The target was a bacterial nucleoside 2-deoxyribosyltransferase.

Target sequence: MGGLSRPEKSVYLAGAIERAPDGGATWRSRVQALLTQLGFSVFNPCIEEFEVLDAEEKKHFRQWKTENPERFQKAIRKILDRDLHHLMHHTALIVCYFDRYAMEGAGTAGELTLAYWAGIPVYLVLGIPRADVPSWILGCATRIFEDFTSLEEAFREHCRNGQVSAMVAGGGHGL

Starting nanobody (VHH), numbered sequentially along the chain: QVQLVESGGGLVQPGRSLRLSCAASGYDISPFAVAWYRQAPGKQRELVASIRRRGITDYADSVKGRFTISRDNGKNTVYLQMNSLKPEDTAVYYCNVPLFDYWGQGTQVTVSS

This is the structural model for those sequences.
Amino acid sequence: MGGLSRPEKSVYLAGAIERAPDGGATWRSRVQALLTQLGFSVFNPCIEEFEVLDAEEKKHFRQWKTENPERFQKAIRKILDRDLHHLMHHTALIVCYFDRYAMEGAGTAGELTLAYWAGIPVYLVLGIPRADVPSWILGCATRIFEDFTSLEEAFREHCRNGQVSAMVAGGGHGL
Amino acid sequence: QVQLVESGGGLVQPGRSLRLSCAASGYDISPFAVAWYRQAPGKQRELVASIRRRGITDYADSVKGRFTISRDNGKNTVYLQMNSLKPEDTAVYYCNVPLFDYWGQGTQVTVSS
């Protein structure tokens, strides 16, 4: 946000992609459907990942991890740059699903650390027992949820509690 | 029932100061960014300043150096200190939690000789 145009209402869906059996798509689709219905913008890295890669990169970059590390690095940096730009400049809240796949990788922890430092609230959904979650990750969280049902109810409650104000100029931009 | 209530507006001469308050009730807003907007008659609402959870602030160019946003988490309240006021600062000032689109009713600031 250059020049302070408009505070962001975007929700970033953090969690495992590479290591997750379904790429982390199922839970993101569920959460995105509700949040979109409630009027939030949603950044879903599972969908956005391929917008920055060209056709050859999409087809081969994961093979390059071992076969051509330099090409792999160039490709993964495009994803990193896009995702972190959105996180740092457009994200008002992270919803993070922290399961064992997120714990096995590094990307989720990096995103949560940046959010904590930047003052971006983190809604953490546990996919493993709380006792098994690294202390660092728990420290980054603003609120912690034991399941998606409770997370979803928190968003519904926010919308029910919203103050519908008579915003004369600019039309109806709230939920 | 979330409610944001602005106060501290009034009529002042150019060059004077005012301090606006935005008191939140029914919800703890301390984890979230809070913004001040203003709207002059016949104009679009514009963003003035914002503050994040850790006190990280940002300002519109037109008010930078003159306005200071701050927060008191213990009182669930956000402030806008407005120094060196100019006639062009005349507007209704609104408090807002952008993430959940919570808005206050606004407080009038008039800067006039």

All structures and effects on binding described here were computed rather than measured.

When p.Phe32Trp in CDR1 and p.Leu99Ala and p.Asp101Tyr in CDR3 were introduced into the starting nanobody, the predicted verdict for binding was a large impairment. In the parent, Phe32 had rested against target Pro121 and Tyr123, Leu99 had occupied a hydrophobic patch of target Phe40, Ala92 and Leu93, and Asp101 had only grazed the target. The mutant could not be placed reliably. Shrinking Leu99 may have emptied the patch, or either new ring may have been too bulky, but the effects were not separable. The parent was retained.

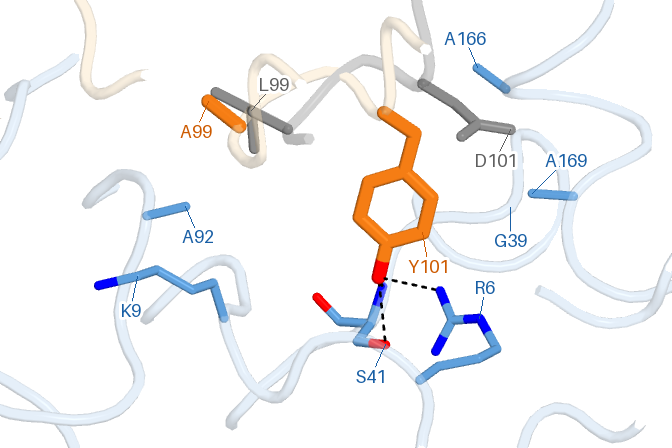
Binder mutations p.Asp101Tyr and p.Leu99Ala near target residues including Lys9, Ser41 and Ala92, with old side chains in gray, new ones in orange and the target in blue. Only one of the repeated predictions is pictured each time, with dashes for its possible hydrogen bonds; the description keeps to bonds found in a majority of the models.

The CDR2 mutation p.Arg53Met was predicted to make the nanobody bind much better. Arg53 had hydrogen-bonded to the backbone of target Tyr116 and lain against Tyr116 and Gly119. Met53 instead formed a backbone-to-backbone hydrogen bond with target Gly119 and packed against Gly119, Pro121 and Thr142, a largely nonpolar surface that plausibly suited a flexible, uncharged chain. The nanobody also shifted, and its Arg52 gained a salt bridge with target Glu8, while its Tyr27 lost a hydrogen bond to target His158. The benefit may therefore have come partly from the new orientation. This mutant became the parent.

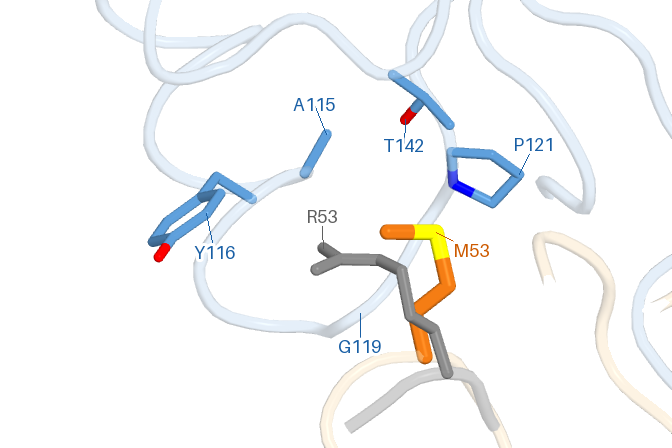
Binder mutation p.Arg53Met with target Ala115, Tyr116, Gly119, Pro121 and Thr142.

As a result of p.Pro31Asp in CDR1 together with p.Met53Ser and p.Ile56Val in CDR2, much of the predicted affinity was lost. Asp31 touched target Thr142 as the proline had, and Val56 kept the contact with target Ala118. Ser53, however, lacked the methionine's backbone hydrogen bond and only brushed target Gly119 and Pro121. The short, polar serine was thus the likeliest cause, although it was not tested alone. None of these mutations was kept.

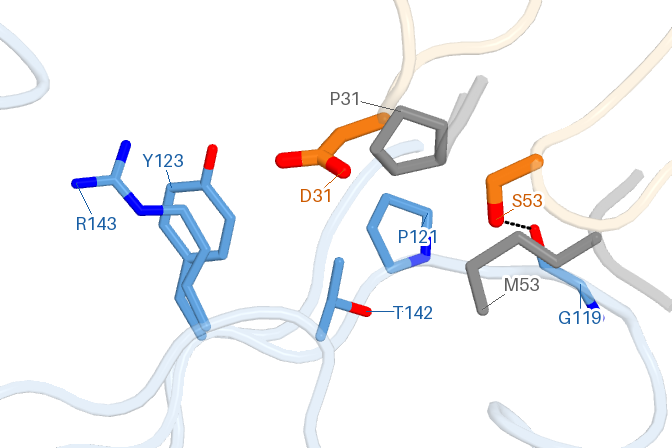
Binder mutations p.Met53Ser and p.Pro31Asp with target residues including Gly119, Pro121 and Thr142.

The pairing of p.Met53His in CDR2 with p.Pro98Ile in CDR3 was computed to be highly unfavorable for binding. Ile98 still lay against target Pro7, but His53 made only marginal contact with target Gly119, giving up the methionine's hydrogen bond and packing. The salt bridge between binder Arg52 and target Glu8 also disappeared, although binder Tyr27 regained its bond to target His158. A stiff, polar imidazole may have fitted poorly where methionine had lain, and removing the proline may have altered CDR3. The parent was unchanged.

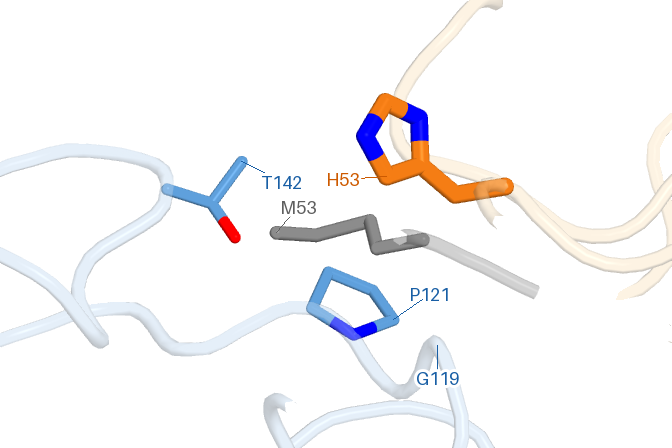
Binder mutation p.Met53His with target Gly119, Pro121 and Thr142.

The predicted outcome of p.Tyr27Gln in CDR1 with p.Ile56Val in CDR2 was a gain in binding. The parent's Tyr27 had been barely within reach of target Tyr123, whereas Gln27 hydrogen-bonded to both the backbone and the side chain of the target's helical His158. A glutamine amide can donate and accept hydrogen bonds, which suited such a partner. Binder Tyr102 meanwhile let go of that histidine, and Val56 packed against target Ala118 just as isoleucine had. The contacts pointed to Gln27, without isolating its contribution. Both mutations were carried forward.

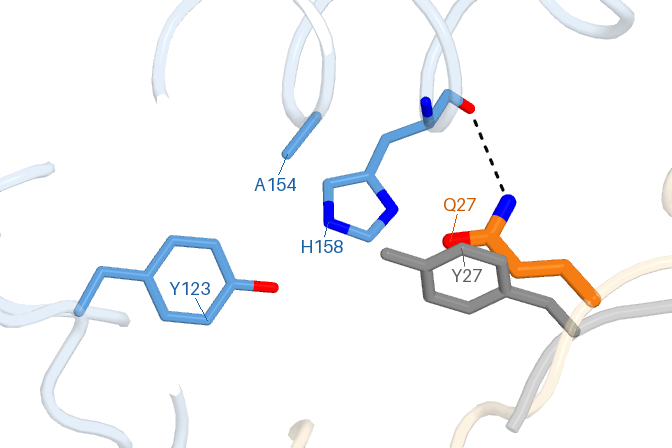
Binder mutation p.Tyr27Gln with target Tyr123, Ala154 and His158.

Swapping in p.Pro31Asp in CDR1, p.Thr57Leu in CDR2 and p.Tyr102Arg in CDR3 left the nanobody a stronger predicted binder. Pro31 had only skimmed target Pro121 and Thr142, while Asp31 settled against Thr142. Positions 57 and 102 had no persistent target contact before or after. Elsewhere, binder Gln1 gained a backbone hydrogen bond with target Arg160, and binder Pro98 reached target Glu8. These modest adjustments did not clearly explain the gain. All three mutations entered the parent, which now held both Asp31 and Val56, strengthening the suspicion that Ser53 had caused the earlier loss in their company.

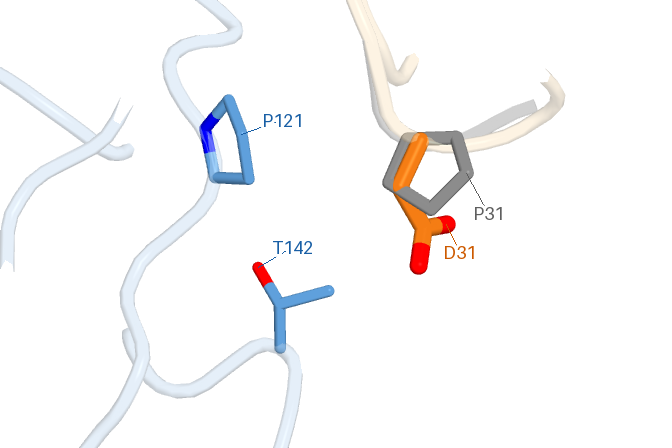
Binder mutation p.Pro31Asp with target Pro121 and Thr142.

With p.Asp31Gly in CDR1 and p.Met53Phe in CDR2 introduced, the modelled verdict was severely impaired binding. Gly31, having no side chain, lost the contact with target Thr142. Phe53 preserved the backbone hydrogen bond to target Gly119 and the packing on Gly119 and Thr142, but no longer covered Pro121. A rigid ring may have followed this surface less well than methionine, and glycine may have loosened CDR1; either could have contributed. The parent was retained.

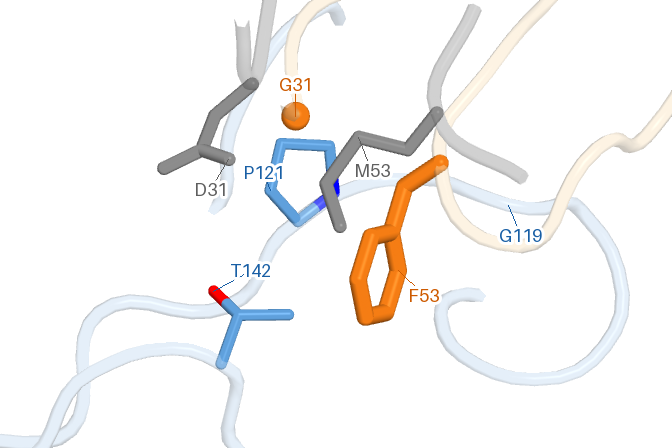
Binder mutations p.Met53Phe and p.Asp31Gly with target Gly119, Pro121 and Thr142.

Two CDR2 mutations, p.Ser50Ala and p.Arg54Gly, were predicted to make the nanobody bind far worse. Position 50 was peripheral as either residue. Arg54 had leaned on the target's helical Tyr116, and Gly54 exchanged that packing for a backbone hydrogen bond with target Ala118. The nanobody moved, separating its Asp31 from target Thr142, its Phe32 from target His158 and its Arg52 from its packing on target Gly119. The long arginine may have helped to hold the orientation, a role that the new bond apparently could not fill. Neither mutation was kept.

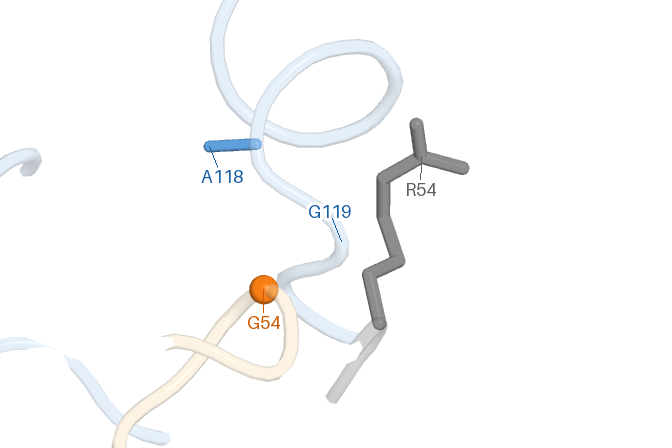
Binder mutation p.Arg54Gly with target Ala118 and Gly119, the parent being superimposed on the mutant's pose.

As a result of p.Met53Gly alone in CDR2, predicted affinity fell. Gly53 retained the backbone hydrogen bond with target Gly119, which needed no side chain, but all packing against target Gly119, Pro121 and Thr142 was gone. This single mutation indicated that the methionine side chain contributed beyond the backbone bond, probably by covering that surface. Met53 remained in the parent.

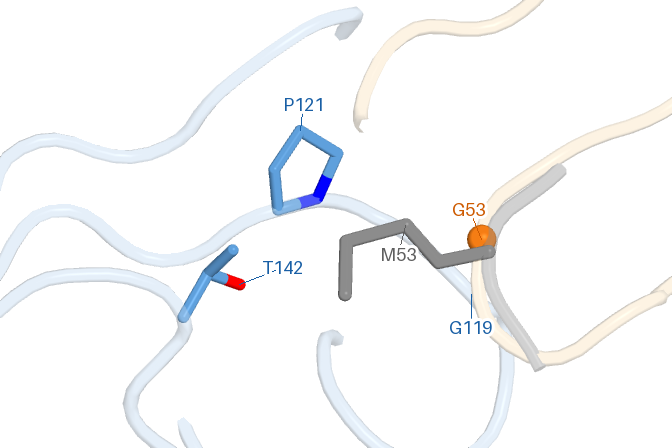
Binder mutation p.Met53Gly with target Gly119, Pro121 and Thr142.

The combination of p.Gln27Tyr in CDR1 and p.Pro98Val in CDR3 was strongly unfavorable for computed binding. The restored Tyr27 hydrogen-bonded to target His158 and packed against it, as glutamine had, and also reached target Asn161. Val98 kept the contacts with target Glu8 and Lys9 but lost Pro7. At the nanobody's N terminus, the backbone bond from Gln1 to target Arg160 gave way to one from Val2 to target Asn161. These exchanges hardly accounted for so large a loss. Proline may have held CDR3 in a useful shape, though it was never replaced alone. The parent stood.

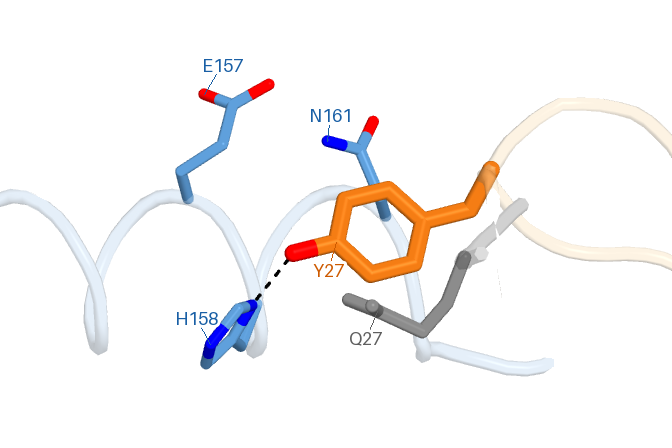
Binder mutation p.Gln27Tyr with target Glu157, His158 and Asn161.

The expected outcome of p.Met53Arg and p.Gly55Asp in CDR2 with p.Arg102Tyr in CDR3 was a loss of binding. Arg53 reproduced the methionine's contacts with target Gly119, Pro121 and Thr142, and Asp55, like the glycine, stayed clear of the target. Tyr102 added a hydrogen bond to the backbone of target His158, but binder Gln27 stopped packing on that residue and binder Gln1 lost its bond to target Arg160. The contacts offered no clear cause. A cost for placing a charge on the nonpolar surface would agree with the earlier single mutation at position 53, although Asp55 could also have strained the loop. The mutant was set aside.

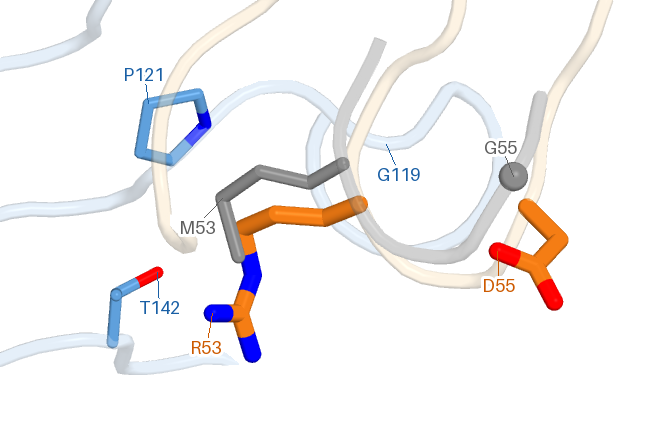
Binder mutations p.Met53Arg and p.Gly55Asp with target Gly119, Pro121 and Thr142.

Swapping in p.Phe100Gln in CDR3 left the nanobody a much weaker predicted binder. Phe100 had packed against target Phe40 and His158, and with glutamine in its place no dependable bound arrangement emerged. A polar amide presumably could not substitute for a broad hydrophobic ring against these two aromatic side chains. Because it was the only mutation, the result marked position 100 as a likely anchor, and Phe100 was kept.

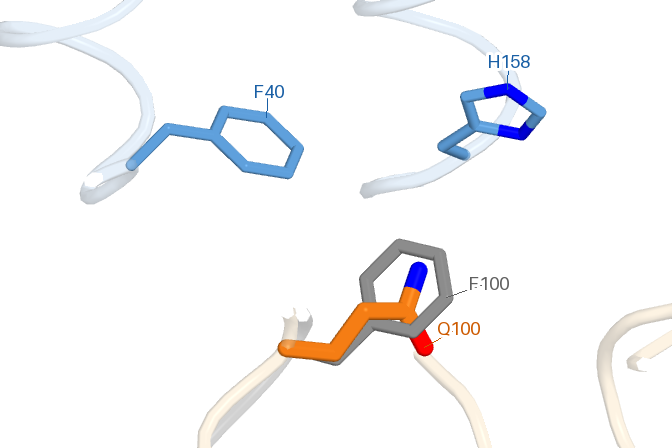
Binder mutation p.Phe100Gln with target Phe40 and His158, the mutant being superimposed on the parent's pose.

When p.Leu99Met was introduced in CDR3, the predicted verdict for binding was impairment. Met99 maintained the leucine's contacts with target Phe40, Ala92 and Leu93 and extended to target Phe155, so lost contacts did not explain the result. The branched leucine may have matched the patch more closely, or paid a smaller price for being immobilized than the flexible methionine. The parent kept Leu99.

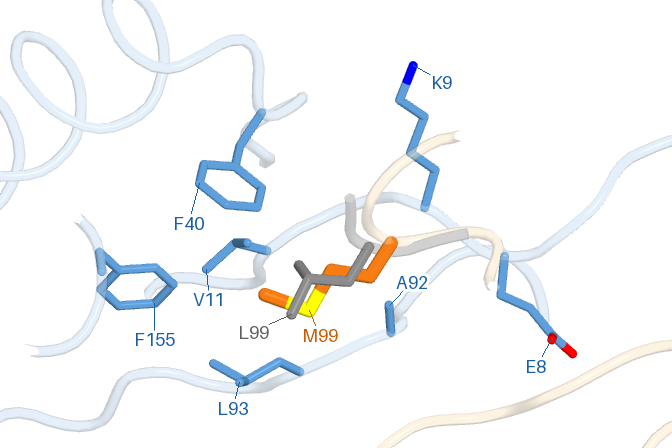
Binder mutation p.Leu99Met with target residues including Phe40, Ala92, Leu93 and Phe155.

The CDR1 mutation p.Phe32Leu was computed to make the nanobody bind much worse. Phe32 had spanned target Pro121 and His158, whereas Leu32 scarcely reached Pro121 and no longer packed on the histidine. Hydrophobicity alone was evidently insufficient, and the reach and flat face of the phenyl ring probably mattered. Phe32 was retained.

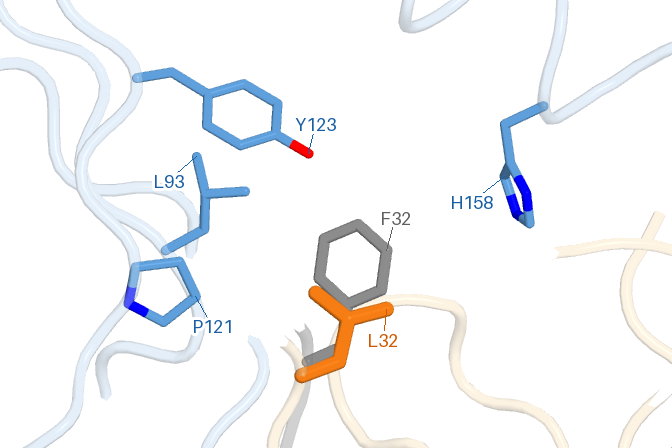
Binder mutation p.Phe32Leu with target Leu93, Pro121, Tyr123 and His158.

As a result of p.Arg52Ser and p.Arg54Asn in CDR2 and p.Leu99Asp in CDR3, predicted affinity dropped sharply. In the parent, Arg52 had formed the salt bridge with target Glu8 and a hydrogen bond to the backbone of target Ala118, Arg54 had rested on target Tyr116, and Leu99 had filled the hydrophobic patch. The mutant's position on the target was too uncertain for contacts to be assigned. Serine could not form the salt bridge, and aspartate would have brought a charge to target Phe40, Ala92 and Leu93, but no single cause could be established. The parent was again retained.

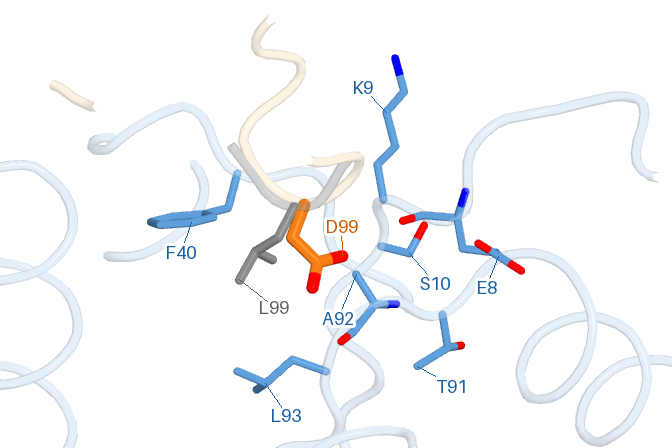
Binder mutation p.Leu99Asp with target residues including Phe40, Ala92 and Leu93, the mutant being superimposed on the parent's pose.

The best design overall carried p.Tyr27Gln, p.Pro31Asp, p.Arg53Met, p.Ile56Val, p.Thr57Leu and p.Tyr102Arg. It was predicted to bind far better than the starting nanobody, with a confidently modelled interface.

Final sequence: QVQLVESGGGLVQPGRSLRLSCAASGQDISDFAVAWYRQAPGKQRELVASIRMRGVLDYADSVKGRFTISRDNGKNTVYLQMNSLKPEDTAVYYCNVPLFDRWGQGTQVTVSS

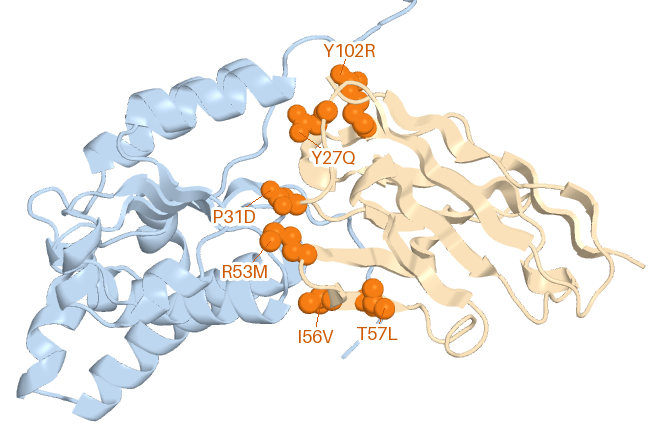
The whole final complex, with the target in pale blue, the binder in pale orange and the side chains that differ from the start as orange spheres.

For this target, the predictions favored well-fitted nonpolar side chains at four binder positions, each supported by a single mutation. These were Phe32 against target Pro121 and His158, a long, uncharged Met53 across target Gly119, Pro121 and Thr142, a branched Leu99 on target Phe40, Ala92 and Leu93, and an aromatic Phe100 against target Phe40 and His158. With less certainty, since they changed only in combination, the predictions also favored binder Gln27 for hydrogen bonding to target His158, Asp31 beside target Thr142, a positively charged Arg52 opposite target Glu8, Arg54 on target Tyr116 and Pro98 along target Pro7 to Lys9. Binder Val56, Leu57 and Arg102 were carried along without a demonstrated benefit of their own. The predictions argued against shortening the side chains at binder positions 32 and 53, against putting polar or charged groups on the hydrophobic patches, and against assuming that an added contact would strengthen binding.